Q: An arginine, long and positively charged, stands among the hydrophobic side chains on one face of a STAS/SEC14 domain-containing protein from Flammeovirgaceae. That protein is the target, and the binder is a 78-residue helical miniprotein.

Target: MFDFYKSANISIQFYEENSLLRANWFPESEEMTEEVLKKELLYWANGIKQFLPTRLLVDSRQFIFTISPSMQIWMAENIYPFYTKNEVKKQAFLVSHDFIARISIMQGVQEVGSIITESQYFVLEKEAFSWLLKEVNHTS

Starting binder: SIKEDFKFNISDYAAELLVLKNKYPSLDLEFSSSIMYLIGLYKKVDRMSIEEIEKHKEDFKELKKRVEEEIEEEEKKQ

Co-folded model of the target and the binder:
């Protein structure tokens, strides 16, 4: 495990054994400006470029900041190209139980063999790790 | 109530985005970002004034419009 970055809002670690980059959002992130959020996301993107992880784990259980529609566009233009260029395969989000319980039954499995990042949502870290490390056993 | 209705609409649309994310895998990151927006919004509704809720309803409408535009653009590629 390598500690790549830490601020008042987020910490980022790389786990070489699993080819995994992990972000942990702190409760203080609720008070961020969008300019600070852009800075934090650029450190995340740089971690993807530097470590070339195939797997991402984003612990958003304490993340309360509302990402505006304009900020979402900025992320699509400035952050998500790092995922595709560096061949990120899977991204797991850890989210609080009160929200996910309603939507977890709607999660599906994306088509196997896609070069596009697949994202899924979990309450429990163990389940997120299990899914991140899982190989598709039924693709023959 | 206004708060409970808004929370329901937020969670209902997040569920719809999960279905759309599977249907349009090329938009996985865009839809995942939209879901994270809805999670953040959902957590804050009980703390909002009615005026704040009405303001966020406009942002929510803009999100839905952008999602539809992204789907239309994706479908044009085929």
């Amino acid at each position: 495990m390598f500690d790549f970055y830490k601020s008042a809002n987020i910490s980022i670690q790389f786990y070489e054994e699993n080819s995994l980059l992990r972000a942990n959002w702190f409760p203080e992130s609720e008070e961020m400006t969008e300019e600070v959020l852009k800075k934090e996301l650029l450190y995340w993107a740089n971690g993807i470029k530097q470590f070339l992880p195939t797997r991402l784990l984003v612990d958003s259980r304490q993340f309360i900041f509302t990402i505006s529609p304009s900020m979402q566009i900025w992320m699509a233009e400035n952050i998500y190209p790092f995922y595709t260029k560096n061949e990120v395969k899977k991204q797991a989000f850890l989210v609080s139980h009160d929200f996910i319980a309603r939507i977890s039954i709607m999660q599906g499995v994306q088509e196997v063999g896609s070069i596009i990042t697949e994202s899924q949502y979990f309450v429990l870290e163990k389940e997120a790790f299990s899914w991140l490390l899982k190989e598709v056993n039924h693709t023959s | 109530s206004i708060k409970e209705d808004f929370k329901f609409n937020i969670s209902d649309y997040a569920a719809e985005l999960l279905v759309l994310k599977n249907k349009y895998p090329s938009l996985d990151l865009e839809f995942s970002s939209s879901i994270m927006y809805l999670i953040g919004l959902y957590k804050k509704v009980d703390r909002m004034s009615i005026e704040e809720i009405e303001k966020h309803k406009e942002d929510f409408k803009e999100l839905k419009k952008r999602v539809e535009e992204e789907i239309e653009e994706e479908e044009k590629k085929q």

What kind of evidence is there?

A: Every structure and outcome here is a computer prediction, and none is a measurement. Each design makes substitutions in the best design so far and is compared with it.

Q: The starting binder has no reliable pose, so no contacts can be assigned. How is predicted binding affected by asparagine in place of its Leu29, in helix 2?

A: Negatively. There is still no dependable pose to explain why, and leucine stays.

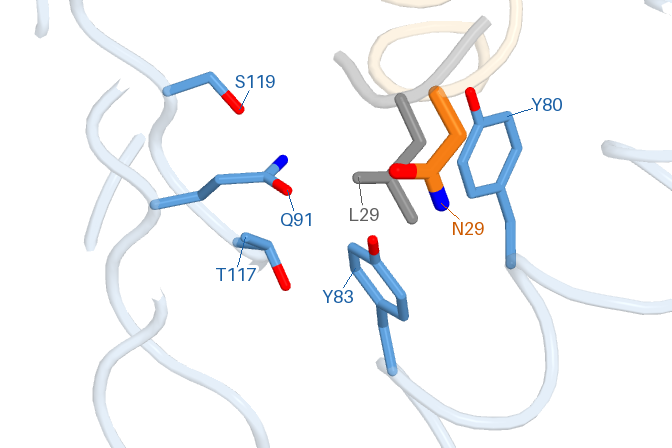
Asparagine in place of binder Leu29, with the old side chain gray, the new one orange, and target Tyr80, Tyr83 and Thr117 blue. Dashes in these pictures mark polar contacts in a single prediction; some don't hold up in repeat predictions, and the text doesn't count them.

Q: Before I order methionine in place of Leu18, in helix 1, and phenylalanine in place of Tyr42, in helix 2, do they hurt predicted binding?

A: No, they're essentially neutral. Met18 lies against the target's Ile103, Gln107 and Tyr121, and Phe42 against its Phe99, but the pair isn't kept.

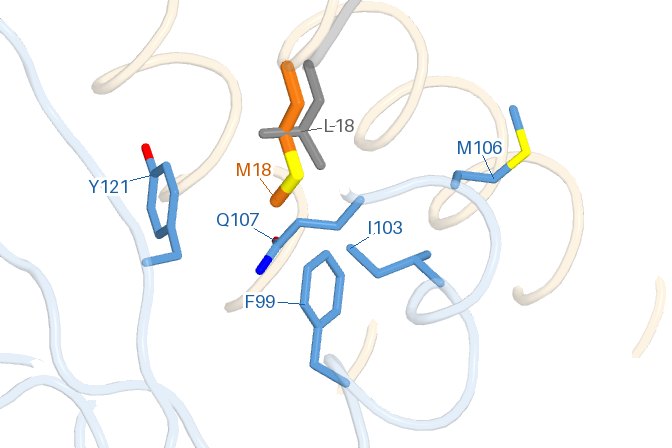
Methionine in place of Leu18, with target Ile103, Gln107 and Tyr121.

Q: What do glutamine in place of Glu30 and isoleucine in place of Met36, both in helix 2, do to predicted binding?

A: Nothing notable. The pose remains uncertain, and the starting binder stands.

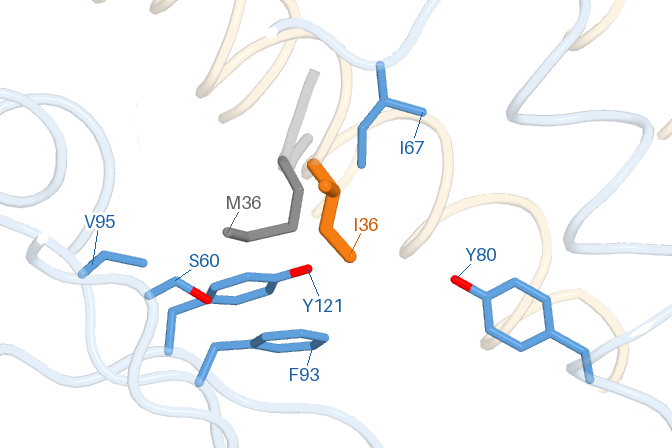
Isoleucine in place of Met36, with target Phe93, Val95 and Tyr121.

Q: Is glutamine in place of Glu30 likely to gain or lose affinity when paired with alanine in place of Gly40, on the same helix?

A: Likely to gain, and this becomes the best design so far. Gln30 grazes the target's Ala76 and Tyr80, while Ala40 rests on its Ile64 and Thr66. Alanine may steady the helix and fill a small gap, though neither substitution is tested alone.

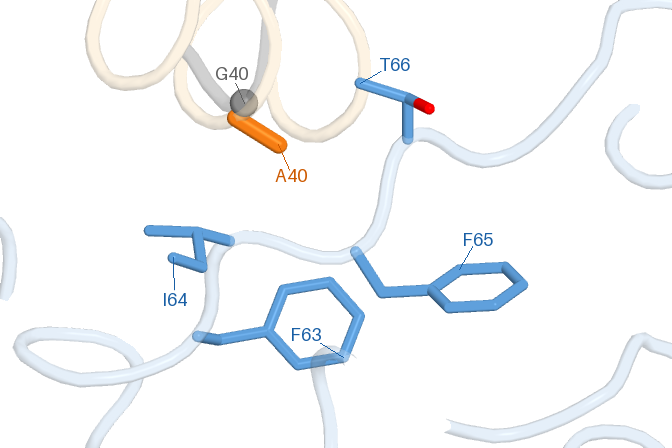
Alanine in place of Gly40, with target Ile64 and Thr66.

Q: Take valine in place of Ser11, which hydrogen-bonds to target Arg102, and tryptophan in place of Gln30. Add serine in place of Ala40 and threonine in place of Leu41, both touching target Thr66. A predicted gain or loss?

A: A large loss, leaving no reliable pose. More polar side chains may suit the target's Ile64–Thr66 loop poorly, but any of the four could be responsible.

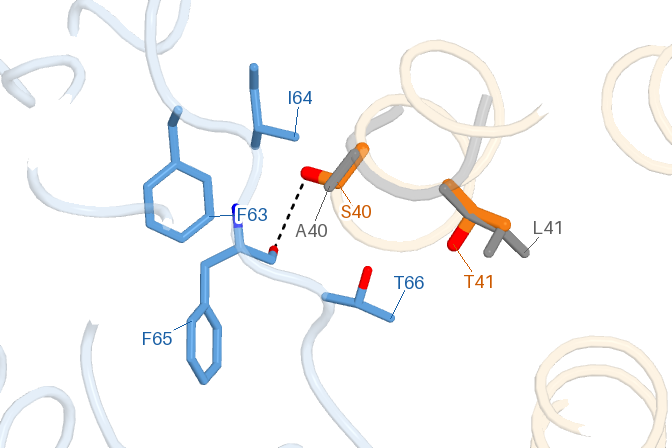
Serine in place of Ala40 and threonine in place of Leu41, with target Ile64 and Thr66.

Q: Binder Asp28 hydrogen-bonds to target Ser119, Leu38 brushes Phe99, Lys44 lies on Ile64, and Arg66, in helix 3, reaches Pro69, Gln72 and Ile73. How do glutamate in place of Asp28, valine in place of Leu38, glutamate in place of Lys44 and isoleucine in place of Arg66 affect predicted binding?

A: Very negatively. The pose again becomes uncertain, so the cause can't be traced. All four are dropped.

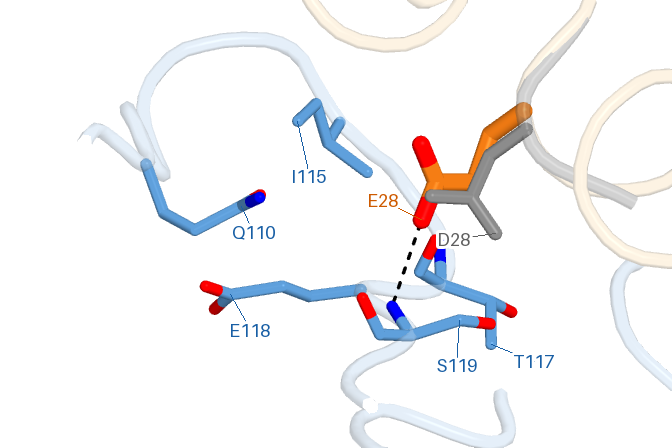
Glutamate in place of Asp28, with target Thr117, Glu118 and Ser119.

Q: Arg66 hydrogen-bonds to the target's Gln72 and Pro69 backbone and leans on its Ile73. Does leucine in place of Arg66, alone, hurt predicted binding?

A: No, it helps, and it is carried forward. Leu66 gives up the hydrogen bonds but keeps Ile73, a nonpolar neighbor that probably suits it. Binder Ser33 and the Ser34 backbone gain hydrogen bonds to target Tyr80 and Gln72, respectively.

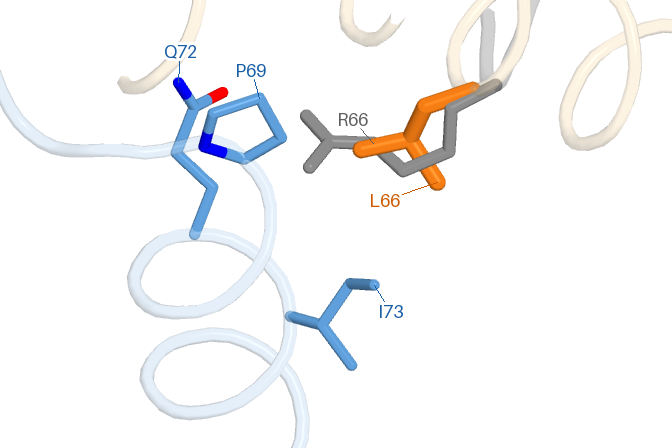
Leucine in place of Arg66, with target Pro69, Gln72 and Ile73.

Q: In helix 2, Ser32 hydrogen-bonds to target Ser119, and Ile39 sits against target Phe99 and Tyr121. What do alanine in place of Ser32 and glutamate in place of Ile39 do?

A: They greatly weaken predicted binding. Ala32 loses the Ser119 bond. Glu39 hydrogen-bonds to target Ser96 but brings a charge against Val95 and Phe99, where shedding water is probably costly.

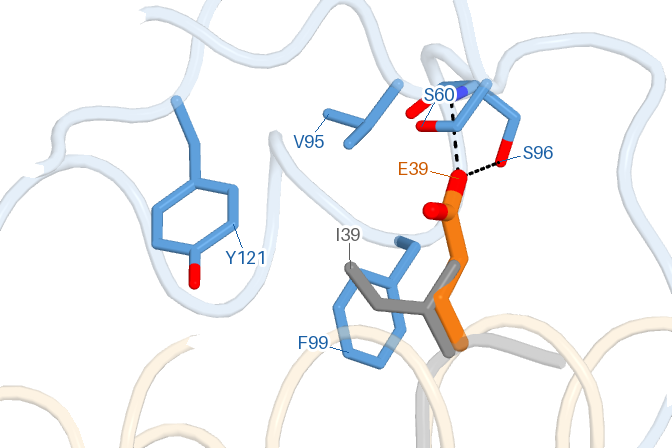
Glutamate in place of Ile39, with target Val95, Ser96 and Phe99.

Q: Ala15, in helix 1, touches target Ile103 and Met106; Asp59, in helix 3, touches target Pro69. Are serine in place of Ala15 and glutamate in place of Asp59 likely to gain or lose affinity?

A: Likely to gain a great deal, and both are kept. Ser15 only skims the target's Arg102 and Met106. Glu59 spans its Ser68 and Pro69, and binder Leu66 now reaches Pro69 too. Helix 3 may seat better, though these modest changes hardly explain so large a gain.

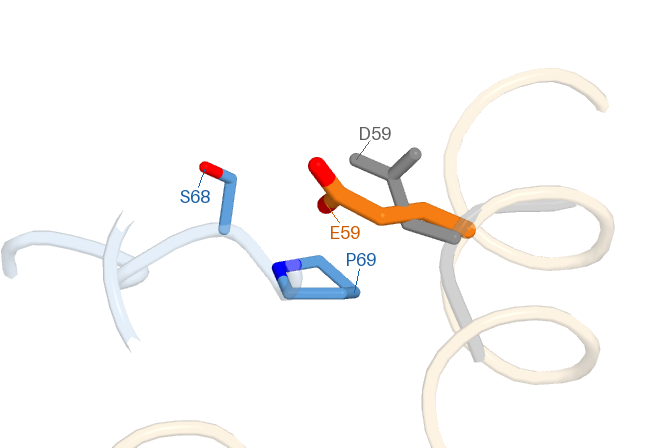
Glutamate in place of Asp59, with target Ser68 and Pro69.

Q: Binder Phe8 has no stable contact, Lys21 hydrogen-bonds to the target's Ser119 backbone, Asn22 grazes the Met106–Glu111 stretch, and Tyr42 meets Phe99. Would glutamine in place of Phe8, glutamine in place of Lys21, arginine in place of Asn22 and phenylalanine in place of Tyr42 be a gain or a loss?

A: A predicted gain, making this the best design so far. Gln8 hydrogen-bonds to target Arg102, and Gln21 to Tyr121. Arg22 forms a salt bridge with target Glu118 and bonds to the Ser119 backbone, while Phe42 touches both Phe99 and Arg102. Better polar pairing plausibly helps, but the credit belongs to the group.

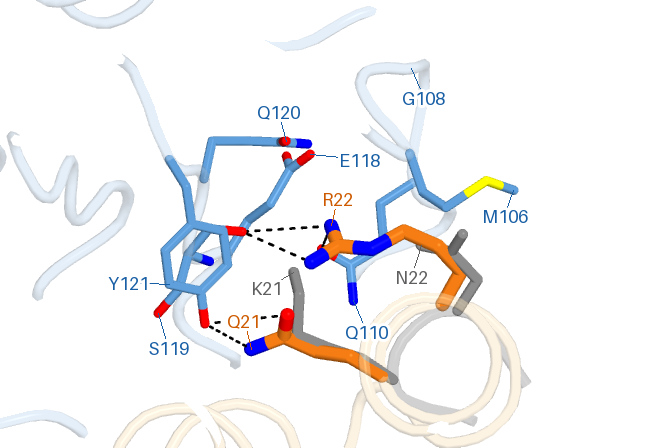
Arginine in place of Asn22 and glutamine in place of Lys21, with target Glu118, Ser119 and Tyr121.

Q: Gln30 lightly touches target Gln72, Ala76 and Tyr80, and Glu62, in helix 3, rests on target Pro69. How do valine in place of Gln30 and phenylalanine in place of Glu62 affect predicted binding?

A: Very negatively. Val30 grazes only Tyr80, Phe62 still meets Pro69, and binder Leu29 and Ser33 each lose a contact. Valine, a poor helix former, may unsettle that stretch.

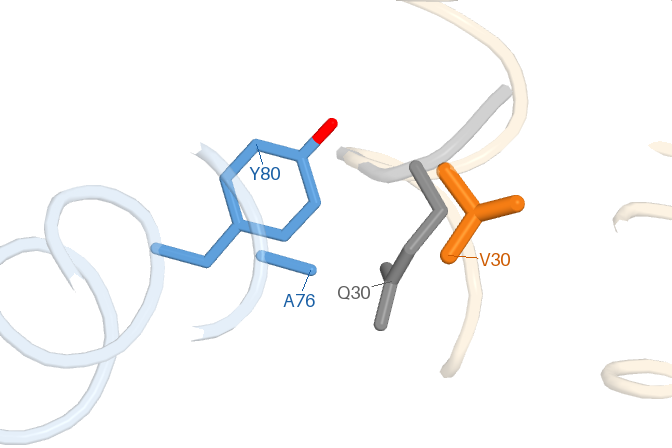
Valine in place of Gln30, with target Ala76 and Tyr80.

Q: Ser11 now just brushes target Arg102 and Ile103. Would lysine in place of Ser11 hurt predicted binding?

A: No, it's about neutral, and serine stays. Lys11 reaches target Phe99 but puts a positive charge near Arg102, so the effects may cancel.

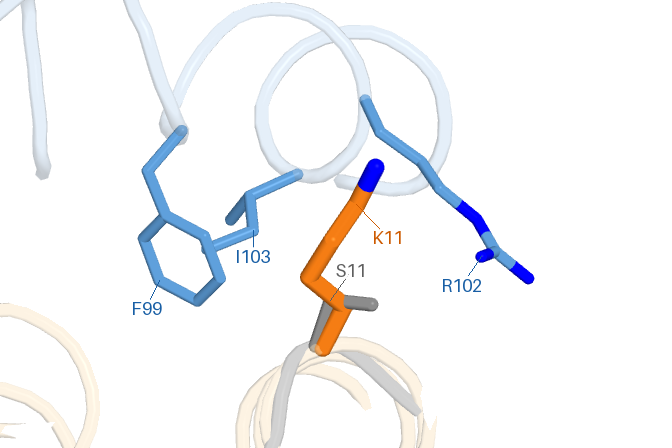
Lysine in place of Ser11, with target Phe99, Arg102 and Ile103.

Q: Binder Glu4 and Gln8 pair with target Arg102, Leu18 lies on Ile103, Met106 and Tyr121, and Asp28 bonds to Ser119. What do isoleucine in place of Glu4, methionine in place of Gln8, aspartate in place of Leu18 and serine in place of Asp28 do?

A: They sharply weaken predicted binding. The salt bridge and Gln8's hydrogen bond to Arg102 vanish, and Asp18 keeps only Ile103, bringing charge to a greasy patch. Either could be costly. Ser28 still finds the target's backbone at Thr117 and Ser119.

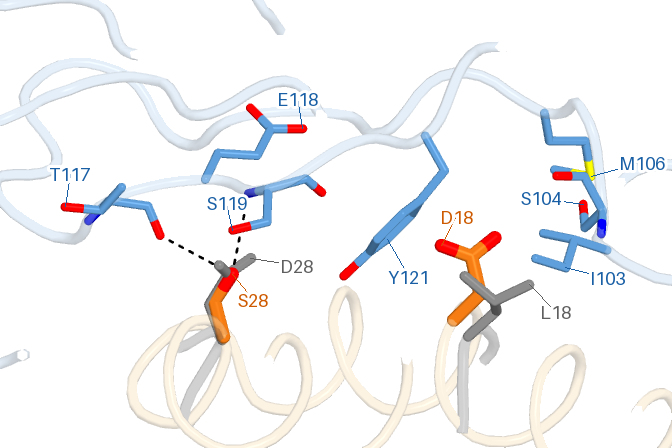
Serine in place of Asp28 and aspartate in place of Leu18, with target Ile103, Met106, Thr117 and Ser119.

Q: Ile10, in helix 1, makes no lasting target contact. Is glutamate in place of Ile10 likely to gain or lose affinity?

A: Likely to lose a lot. Glu10 has no steady contact either, yet binder Glu59 slips off target Ser68, and Leu66 off Pro69. Perhaps isoleucine supports the binder's own fold.

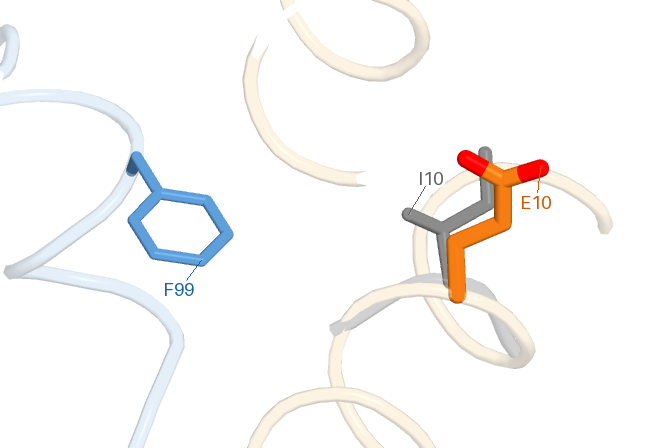
Glutamate in place of Ile10, with target Phe99.

Q: Binder Gln21 and Ile35 touch target Tyr121, Asp28 holds Ser119, and Leu63 skims Pro69 and Gln72. Would histidine in place of Gln21, serine in place of Asp28, asparagine in place of Ile35 and tyrosine in place of Leu63 be a predicted gain or loss?

A: Neither, so they aren't kept. His21 shifts to target Thr117 and Ser119, while Ser28, Asn35 and Tyr63 hydrogen-bond to Gln91, Tyr121 and Gln72, respectively. The new bonds may offset lost contacts, including binder Leu29's with target Tyr80.

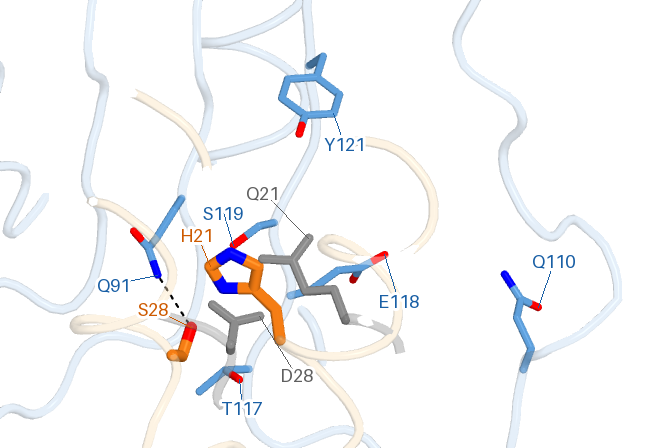
Serine in place of Asp28 and histidine in place of Gln21, with target Gln91, Thr117 and Ser119.

Q: Glu4 forms a salt bridge with target Arg102, and Lys44 lies along target Ile64. How do arginine in place of Glu4 and tyrosine in place of Lys44 affect predicted binding?

A: Very negatively. Tyr44 adds target Phe63 and a bond to the Ile64 backbone, but Arg4 has no stable partner. The broken salt bridge is a suspect, since the Ile4 design lacks it too.

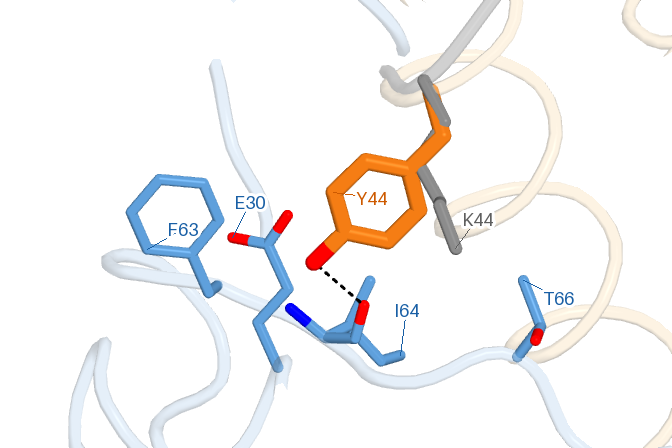
Tyrosine in place of Lys44, with target Phe63 and Ile64.

Q: Asp28 bonds to both the backbone and side chain of target Ser119, and Ser32 touches target Phe93. Do glutamate in place of Asp28 and threonine in place of Ser32 hurt predicted binding?

A: Yes, it suffers. Glu28 keeps only the backbone bond, Thr32 stays on Phe93, and binder Gln21 loses target Tyr121. The larger side chains may crowd the target's strands.

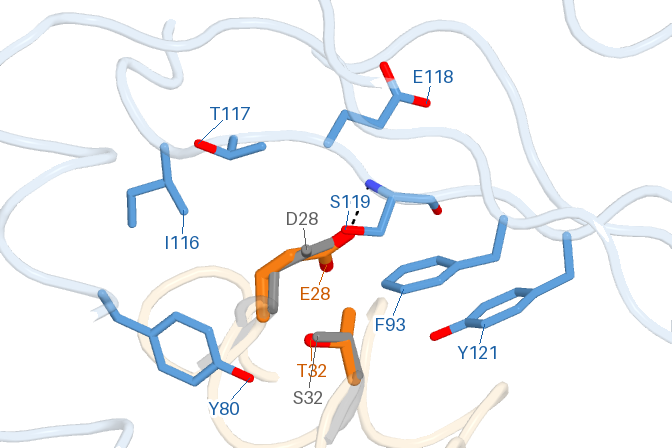
Glutamate in place of Asp28 and threonine in place of Ser32, with target Phe93, Ser119 and Tyr121.

Q: Leu18 covers target Ile103, Met106 and Tyr121, and Leu41 presses on target Thr66. What do methionine in place of Leu18 and threonine in place of Leu41 do?

A: They weaken predicted binding severely. Met18 loses Met106, and Thr41 scarcely reaches Thr66. Thinner packing may be the cause; Thr41 appears in two heavy losses, though never alone.

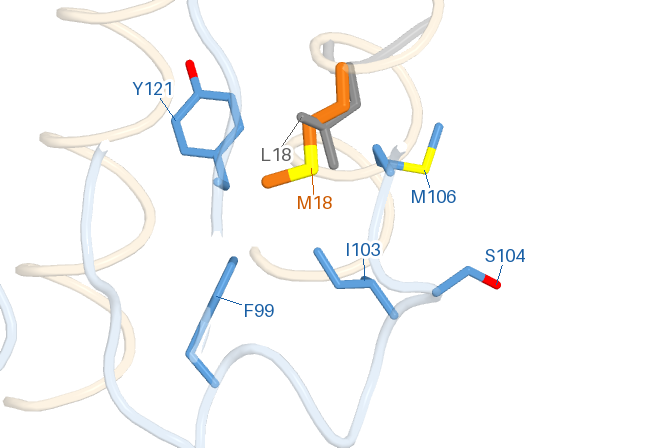
Methionine in place of Leu18, with target Ile103, Met106 and Tyr121.

Q: Met36 meets target Phe93, and Ala40 sits against target Ile64 and Thr66. Are isoleucine in place of Met36 and glutamine in place of Ala40 likely to gain or lose affinity?

A: Likely to lose heavily. Ile36 keeps Phe93, while Gln40 leaves Thr66 for the target's Phe63, Ile64 and Phe65. Binder Leu66 also loses target Pro69. Glutamine may be too bulky, but isoleucine could share the blame.

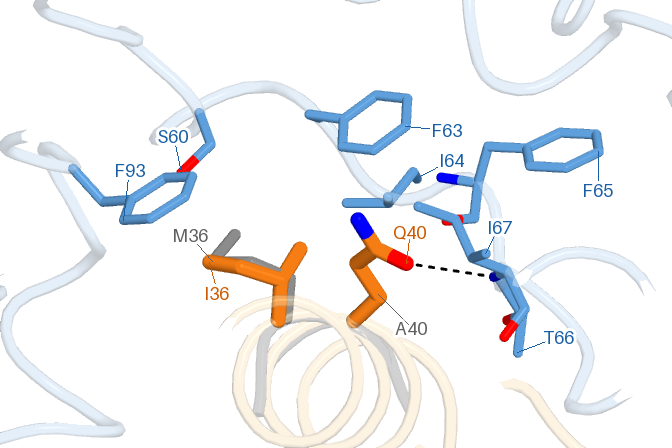
Glutamine in place of Ala40 and isoleucine in place of Met36, with target Phe63, Ile64, Phe65 and Phe93.

Q: Which design is best overall?

A: The one carrying Gln8, Ser15, Gln21, Arg22, Gln30, Ala40, Phe42, Glu59 and Leu66. Its interface is modelled with confidence, and its predicted binding is far better than the starting binder's.

Final binder: SIKEDFKQNISDYASELLVLQRKYPSLDLQFSSSIMYLIALFKKVDRMSIEEIEKHKEEFKELKKLVEEEIEEEEKKQ

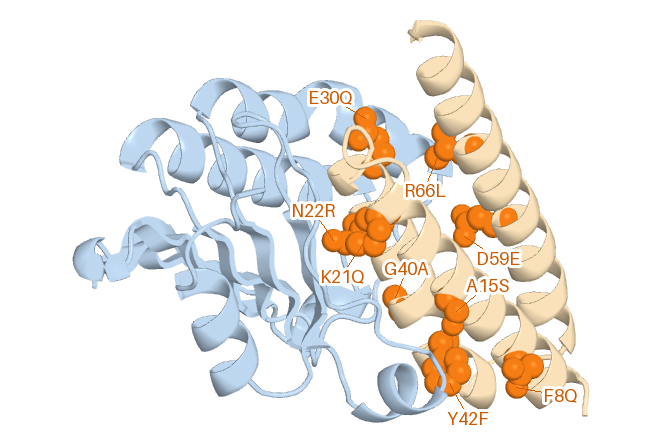
The final complex, with the target pale blue, the binder pale orange, and side chains that differ from the start as orange spheres.

Q: What does this target want from a binder?

A: The predictions favor a nonpolar center. Binder Leu18 covers target Ile103, Met106 and Tyr121, Met36 meets Phe93, and Ile39 and Phe42 meet Phe99. A small Ala40 and a larger Leu41 fit the target's Ile64–Thr66 loop, and Leu66, the only gain from a lone substitution, lies on its Pro69 and Ile73, with Glu59 also on Pro69.

Around that center they favor matched polar partners: binder Glu4 and Gln8 for target Arg102, Gln21 for Tyr121, Arg22 for Glu118, and a short hydrogen-bonding side chain at position 28 for the strand around Ser119.

They disfavor charge at binder position 10, even without a target contact. Less certainly, because these substitutions come in groups, they argue against charge at 18 or 39, bulk at 40, threonine at 41, and giving up the acid at 4.